A phenylalanine projecting from a helix marked this site on the target, a bacterial NIPSNAP domain-containing protein. Nearby lay several arginines, a hydrophobic pocket and an extended loop.

Target sequence: MPTVQLRRYEIEDGQMDVFLPYWKKLIEQREKFGFRVVFAYVDETNNDIVWAVEHDGDFAAAEAEYFHSSERAAALIGAPLVMKGIKVGMASRVV

Starting nanobody (VHH), numbered sequentially along its chain: ELQLVESGGGLVQAGGSLTVSCAASGFIFSSYIMHWSRQAPGKERELVATIIISGDAFYADTVKGRFTISRDNAKNTLYLQMNSLKPEDTAMYYCARANPYNDFLGYWGQGTQVTVSG

The two are predicted to dock like this:
């Protein structure tokens, strides 16, 4: 069974539209390291983005490789720093 | 205790040069990706330069060719050499340590002001 990680990003008021293009760029790079997006939604009530990624192999090793990668560093460049907070957790499918 | 202390900001004429520095303590400096970010008046903070553990550097298009990020791991110091400065480069400049869990958050210093008069 793939390992799944749930992520929630709190975004500064009015800044979701400038944030999302950079988030999408980072997702494209994360996918090169064997990650797949399970879902991604903007929670319009709370101004959050809620999303999940999965990986078939060693999730922690792949995540470390991604976090230290040139691909991630290049994709972050120019990003508006508009995130107020993050919650990250490991998840189990129930349906 | 983790600390990032920026210095070297000031007033400079357009077309001039300036180097800002960041003294780091409280963590293993050589083990982290480091950034420079900036916040211009009325704007959100943006990431302008990154140096990864290998020493490779990445720059926002607005500063590419003019700015150089570097690090001295023996001195726990991060640098940003800024050449051909423009009034649009006027901002508070922040040193940041990358956060491995959060692509867009890091630990920041207090900032150093760079003001470019044209």

All structures and outcomes here were computed predictions, untested by experiment. Each candidate was made from the baseline, the best binder up to that point.

## Candidate 1

Tyr101Gly replaced a CDR3 residue whose backbone hydrogen-bonded to target Arg7. With glycine in place, the binder was predicted to match the baseline, and the substitution was not kept. The bond survived, suggesting that it did not need the ring.

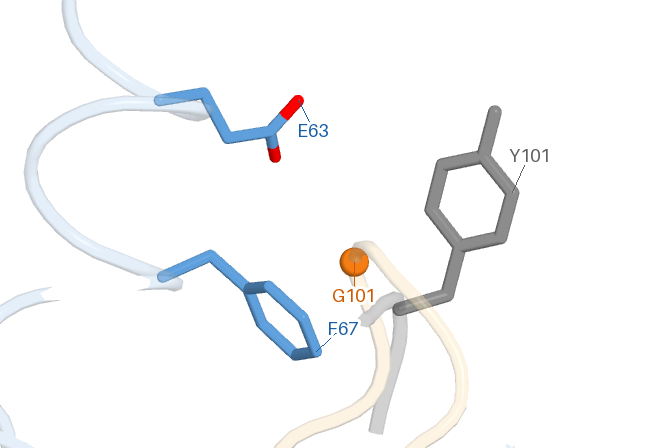
Tyr101Gly near target Glu63 and Phe67, with the old side chain gray, the new orange and target residues blue. These views use one predicted model apiece and draw its polar contacts as dashes; the text counts only contacts that most of the models share.

## Candidate 2

Phe58His/Asn102Val/Phe104Tyr altered CDR2 and CDR3. Phe58 had touched target Ser70, Ala73 and Ala74, Asn102 had met target Ile86, and Phe104 had filled the pocket of target Phe19, Tyr22, Leu26, Leu76, Ala79 and Met83. Set against the baseline, predicted binding was inferior. No reliable pose emerged, so the cost of burying a hydroxyl was only one possible cause.

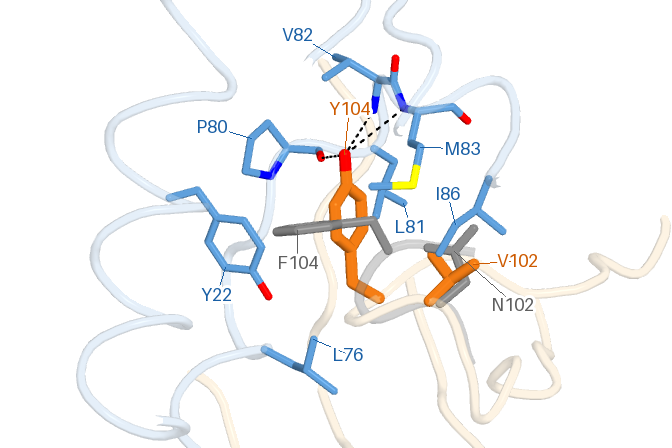
Phe104Tyr/Asn102Val with target Tyr22, Leu76, Met83 and Ile86.

## Candidate 3

Asp56Glu/Tyr101Gly/Asn102Arg changed a CDR2 aspartate without a steady partner and the CDR3 residues touching target Arg7 and Ile86. Predicted binding improved, and this became the baseline. Glu56 hydrogen-bonded to target Ser70, both CDR3 contacts persisted, and binder Leu105 added target Gly85. Glutamate's longer reach may have helped, but no substitution could be credited alone.

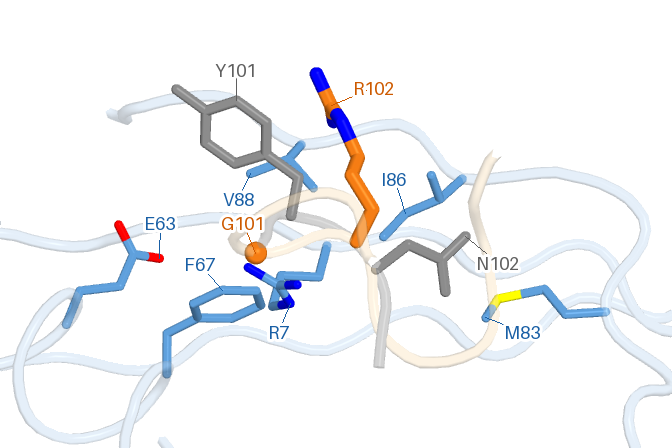
Tyr101Gly/Asn102Arg with target Arg7, Glu63, Phe67 and Ile86.

## Candidate 4

Arg102Lys exchanged the CDR3 cation lying against target Ile86. In the modelled complex, it bound as favorably as the baseline, so arginine stayed. Lysine also packed against Ile86, suggesting that either aliphatic stem could serve.

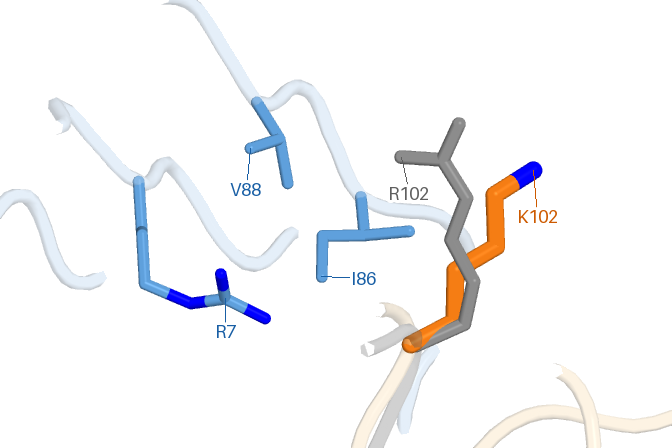
Arg102Lys with target Arg7, Ile86 and Val88.

## Candidate 5

Ile52His replaced a CDR2 residue that grazed target His68, Ser70 and Ala73. Predicted affinity fell as a result. Histidine nevertheless hydrogen-bonded to the backbone of His68 and Ser70. The contacts did not explain the loss, although stripping water from a polar ring may have cost more than those bonds returned.

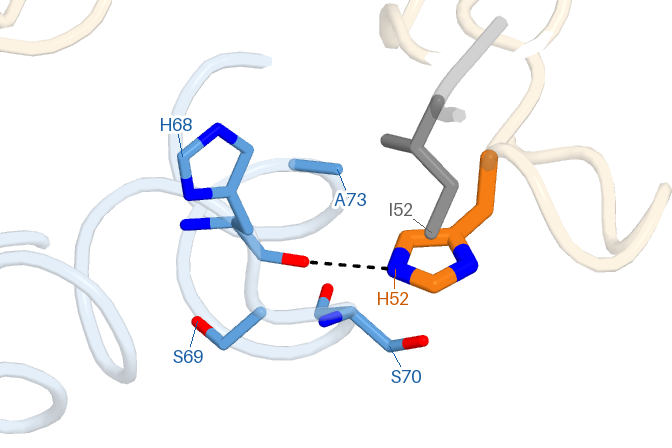
Ile52His with target His68, Ser69, Ser70 and Ala73.

## Candidate 6

Gly101Val added a branched side chain where the CDR3 backbone bonded to target Arg7. With valine in place, the binder was predicted to underperform the baseline. That bond held, but framework Arg45 and Leu47 lost backbone bonds to target Leu81 and Ala79, respectively, and binder Asp103 left target Leu26. Valine may have shifted how the binder sat.

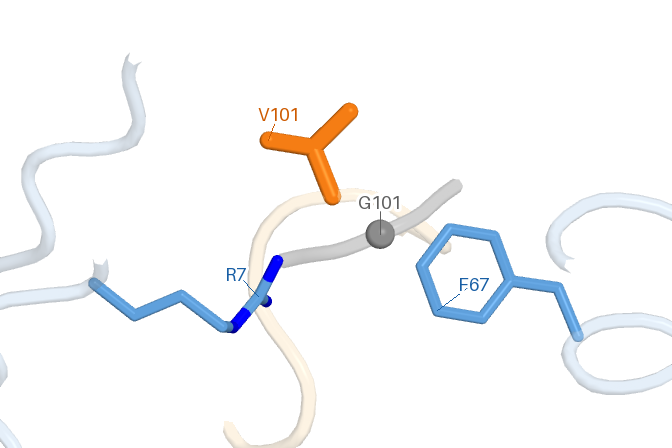
Gly101Val with target Arg7 and Phe67.

## Candidate 7

Glu56Gln/Phe58Tyr/Ala98Tyr changed two CDR2 residues touching target Ser70 and a CDR3 alanine that brushed target Phe67. Compared with the baseline, its computed binding was inferior. Tyr98 hydrogen-bonded to target Arg72 and the Phe67 backbone, while Tyr58 met target Ala74 and Ile77. However, the bonds from positions 56 and 101 to target Ser70 and Arg7 disappeared, perhaps outweighing those gains.

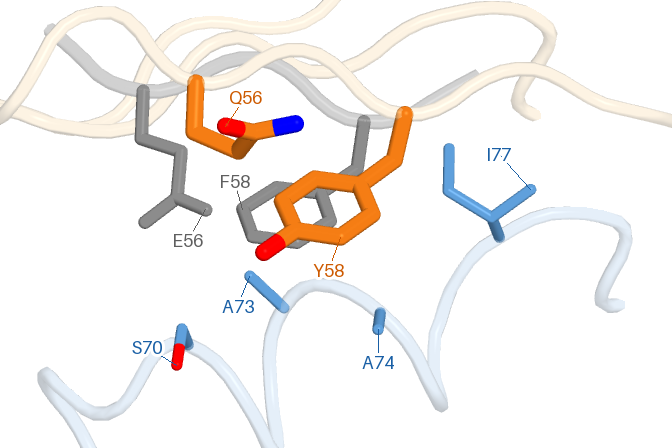
Phe58Tyr/Glu56Gln with target Ser70, Ala73, Ala74 and Ile77.

## Candidate 8

Pro100Phe replaced the CDR3 proline resting on target Phe67. Predicted binding was impaired. The new ring reached both Phe67 and neighboring His68, but binder Glu56 lost its bond to target Ser70. Proline's restraint on the loop may have mattered more than extra surface.

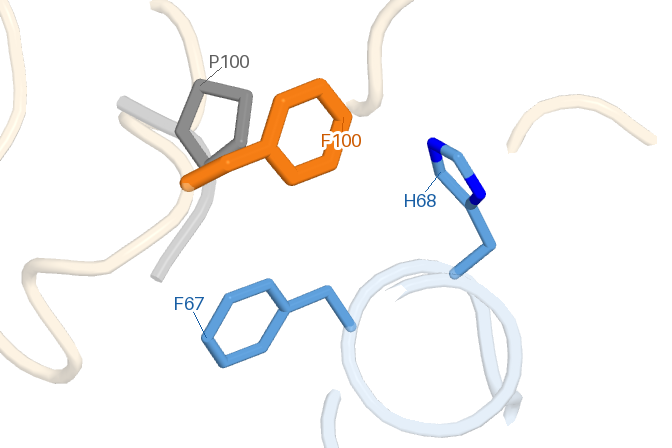
Pro100Phe with target Phe67 and His68.

## Candidate 9

Gly101Ser/Asp103Phe/Leu105Tyr altered three CDR3 residues. Gly101 had bonded to target Arg7, Asp103 had formed salt bridges with target Arg30 and Arg72, and Leu105 had covered target Met83, Gly85 and Ile86. The candidate was predicted to bind less favorably than the baseline. Phe103 reached target Tyr9, Phe19, Leu26 and Met83, while binder Phe104 lost the last two and Tyr105 moved to target Leu81. Losing the salt bridges and the Arg7 bond plausibly contributed, as may competition between adjacent rings.

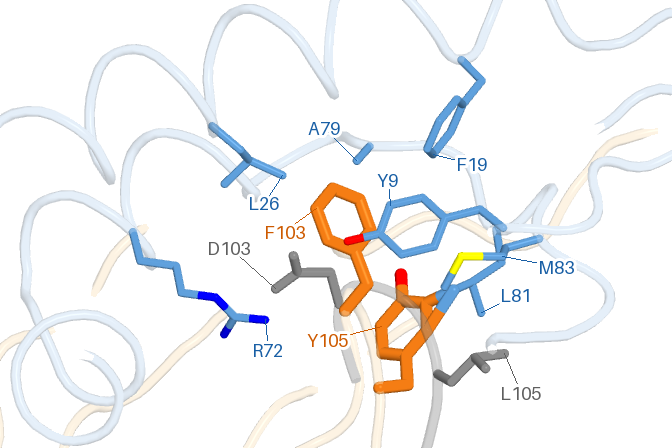
Asp103Phe/Leu105Tyr with target Tyr9, Phe19, Leu26, Arg72, Leu81 and Met83.

## Candidate 10

Pro100Leu/Arg102Asn/Leu105Gln changed CDR3 residues that together touched target Phe67, Met83, Gly85 and Ile86. Predicted affinity dropped sharply, and the binder could not be placed with confidence. A looser loop and a polar amide on hydrophobic surface were possible causes, neither tested separately.

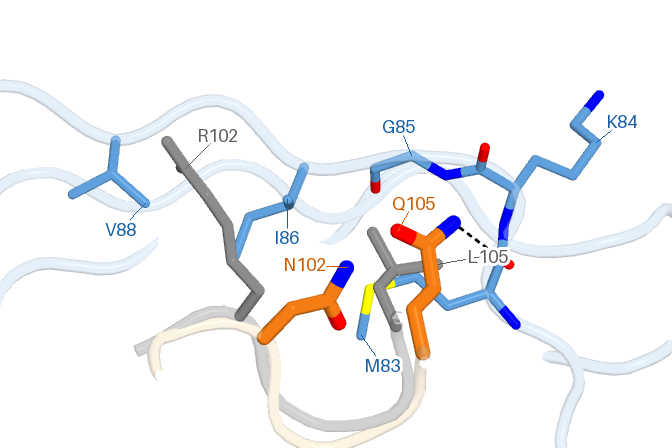
Leu105Gln/Arg102Asn with target Met83, Gly85, Ile86 and Val88.

## Candidate 11

Gly101Ala added a methyl group at the CDR3 residue bonded to target Arg7. With alanine in place, the binder was expected to underperform the baseline. The bond gave way to a glancing contact, and binder Asp103 left target Leu26. This version of the loop may have favored glycine's flexibility, although size alone was no explanation, since tyrosine had served equally in the starting design.

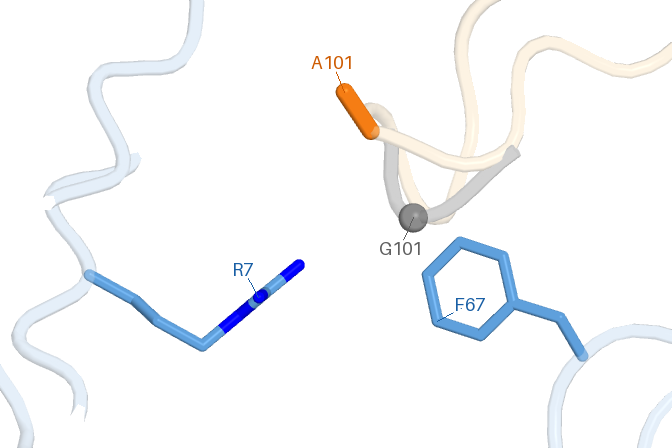
Gly101Ala with target Arg7 and Phe67.

## Candidate 12

Ile33Pro replaced a CDR1 residue lying against target Phe67. Set against the baseline, its predicted binding was far superior, and it became the new baseline. Proline kept that contact, binder Ala98 joined it on Phe67, and binder Ile52 settled against target Ser70. The compact, rigid ring probably let neighboring loops fit the helix more closely.

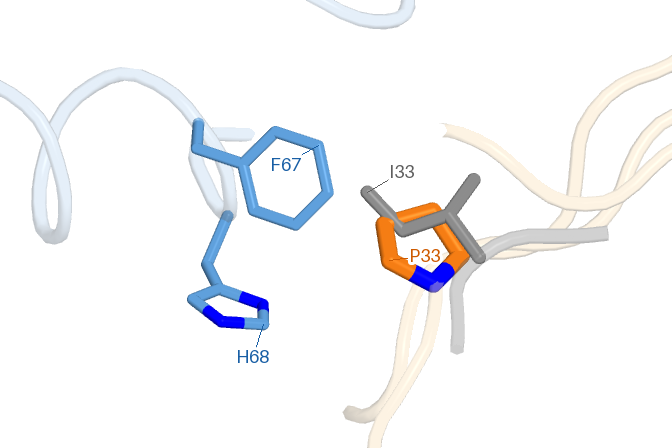
Ile33Pro with target Phe67 and His68.

## Candidate 13

Asn99Glu put a negative charge at a CDR3 position that skimmed target Phe67 and Arg72. Predicted binding was essentially unchanged, and asparagine stayed. Glutamate made the same faint contacts, apparently poorly placed for a salt bridge.

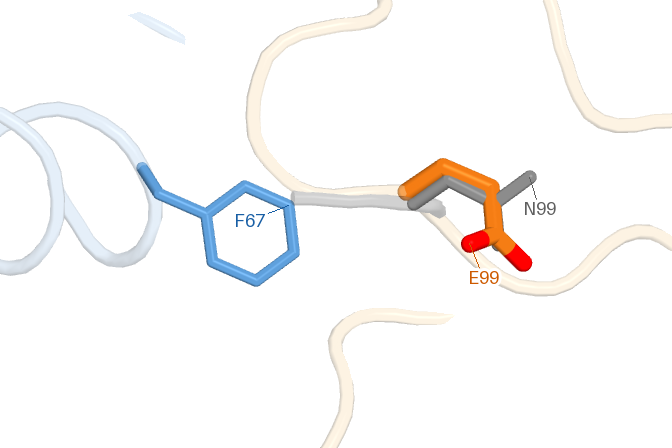
Asn99Glu with target Phe67.

## Candidate 14

Asn99Trp/Phe104Met/Leu105Val changed that peripheral asparagine, the pocket-filling ring and the leucine over target Met83, Gly85 and Ile86. In the modelled complex, it bound far less favorably than the baseline. Trp99 found no lasting partner, Met104 touched only target Ala79 and Leu81, and Val105 kept only target Met83. The largely vacated pocket was a likely cause, though not an isolated one.

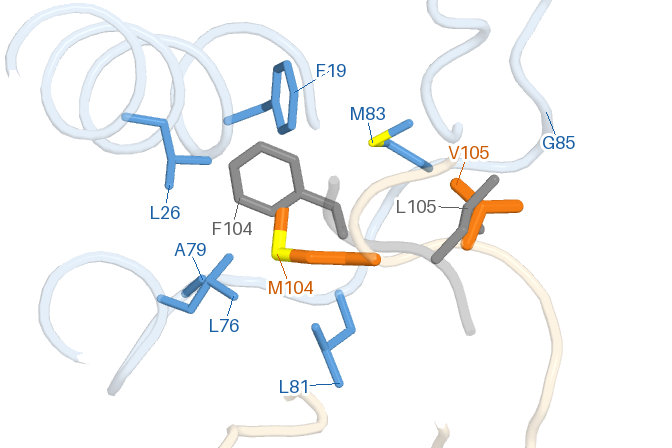
Phe104Met/Leu105Val with target Phe19, Leu26, Leu76, Ala79, Leu81 and Met83.

## Candidate 15

Phe58Thr removed the CDR2 ring spanning target Ser70, Ala73 and Ala74. Predicted affinity declined as a result. Threonine touched target Ala74 and Ile77, and binder Glu56 lost its bond to target Ser70. The broad ring may have both covered the helix and supported that bond.

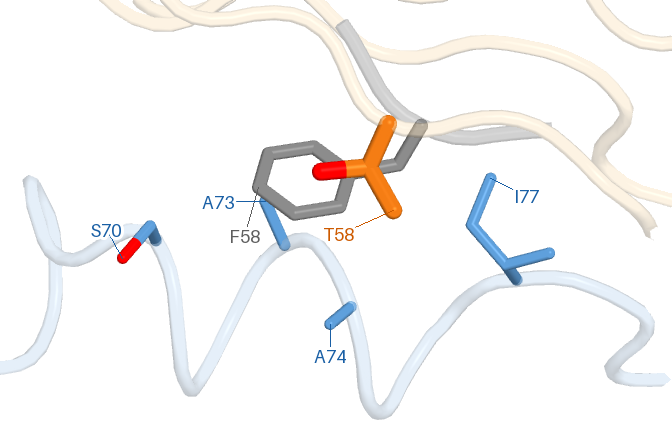
Phe58Thr with target Ser70, Ala73, Ala74 and Ile77.

## Candidate 16

Pro33Tyr/Asp103Met/Phe104Leu replaced the CDR1 proline on target Phe67 and CDR3's salt-bridging aspartate and pocket-filling ring. With these in place, the binder was predicted to fall far short of the baseline. No dependable pose was available to explain this, though methionine could not form salt bridges and leucine offered less surface to the pocket.

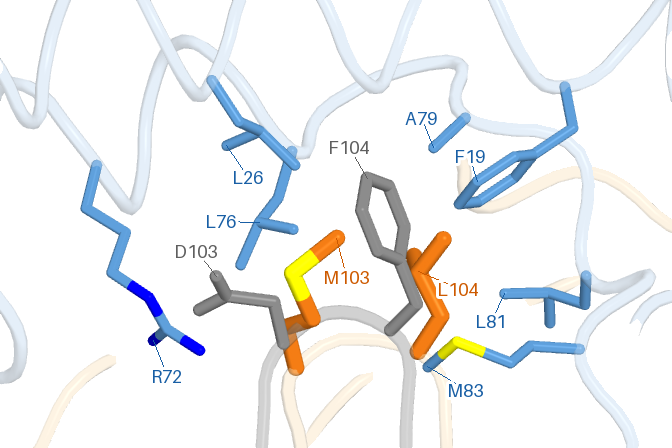
Phe104Leu/Asp103Met with target Phe19, Leu26, Arg72, Leu76 and Met83.

## What the predictions favored

Candidate 12 was the best design, carrying Ile33Pro/Asp56Glu/Tyr101Gly/Asn102Arg. Its predicted binding was far better than that of the starting nanobody, with moderate confidence in the modelled interface.

Final sequence: ELQLVESGGGLVQAGGSLTVSCAASGFIFSSYPMHWSRQAPGKERELVATIIISGEAFYADTVKGRFTISRDNAKNTLYLQMNSLKPEDTAMYYCARANPGRDFLGYWGQGTQVTVSG

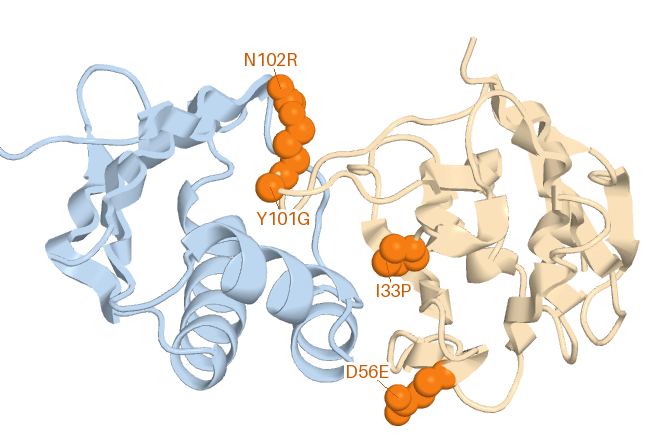
The final complex, with the target pale blue, the binder pale orange and side chains differing from the start as orange spheres.

In CDR3, the predictions favored Phe104 in the hydrophobic pocket, acidic Asp103 between target Arg30 and Arg72, and aliphatic Leu105 over target Met83, although these were only changed in combinations. Around target Phe67, they favored compact prolines at binder positions 33 and 100. In CDR2, Phe58 and Ile52 supplied nonpolar packing while Glu56 reached target Ser70. Framework Arg45 and Leu47 held the target's loop through backbone bonds.

Binder position 102 accepted arginine or lysine, and position 99 asparagine or glutamate. The predictions argued against alanine or valine at 101, histidine at 52, threonine at 58, phenylalanine at 100, and combinations that gave up the salt bridges or the pocket's phenylalanine, even when they gained contacts elsewhere.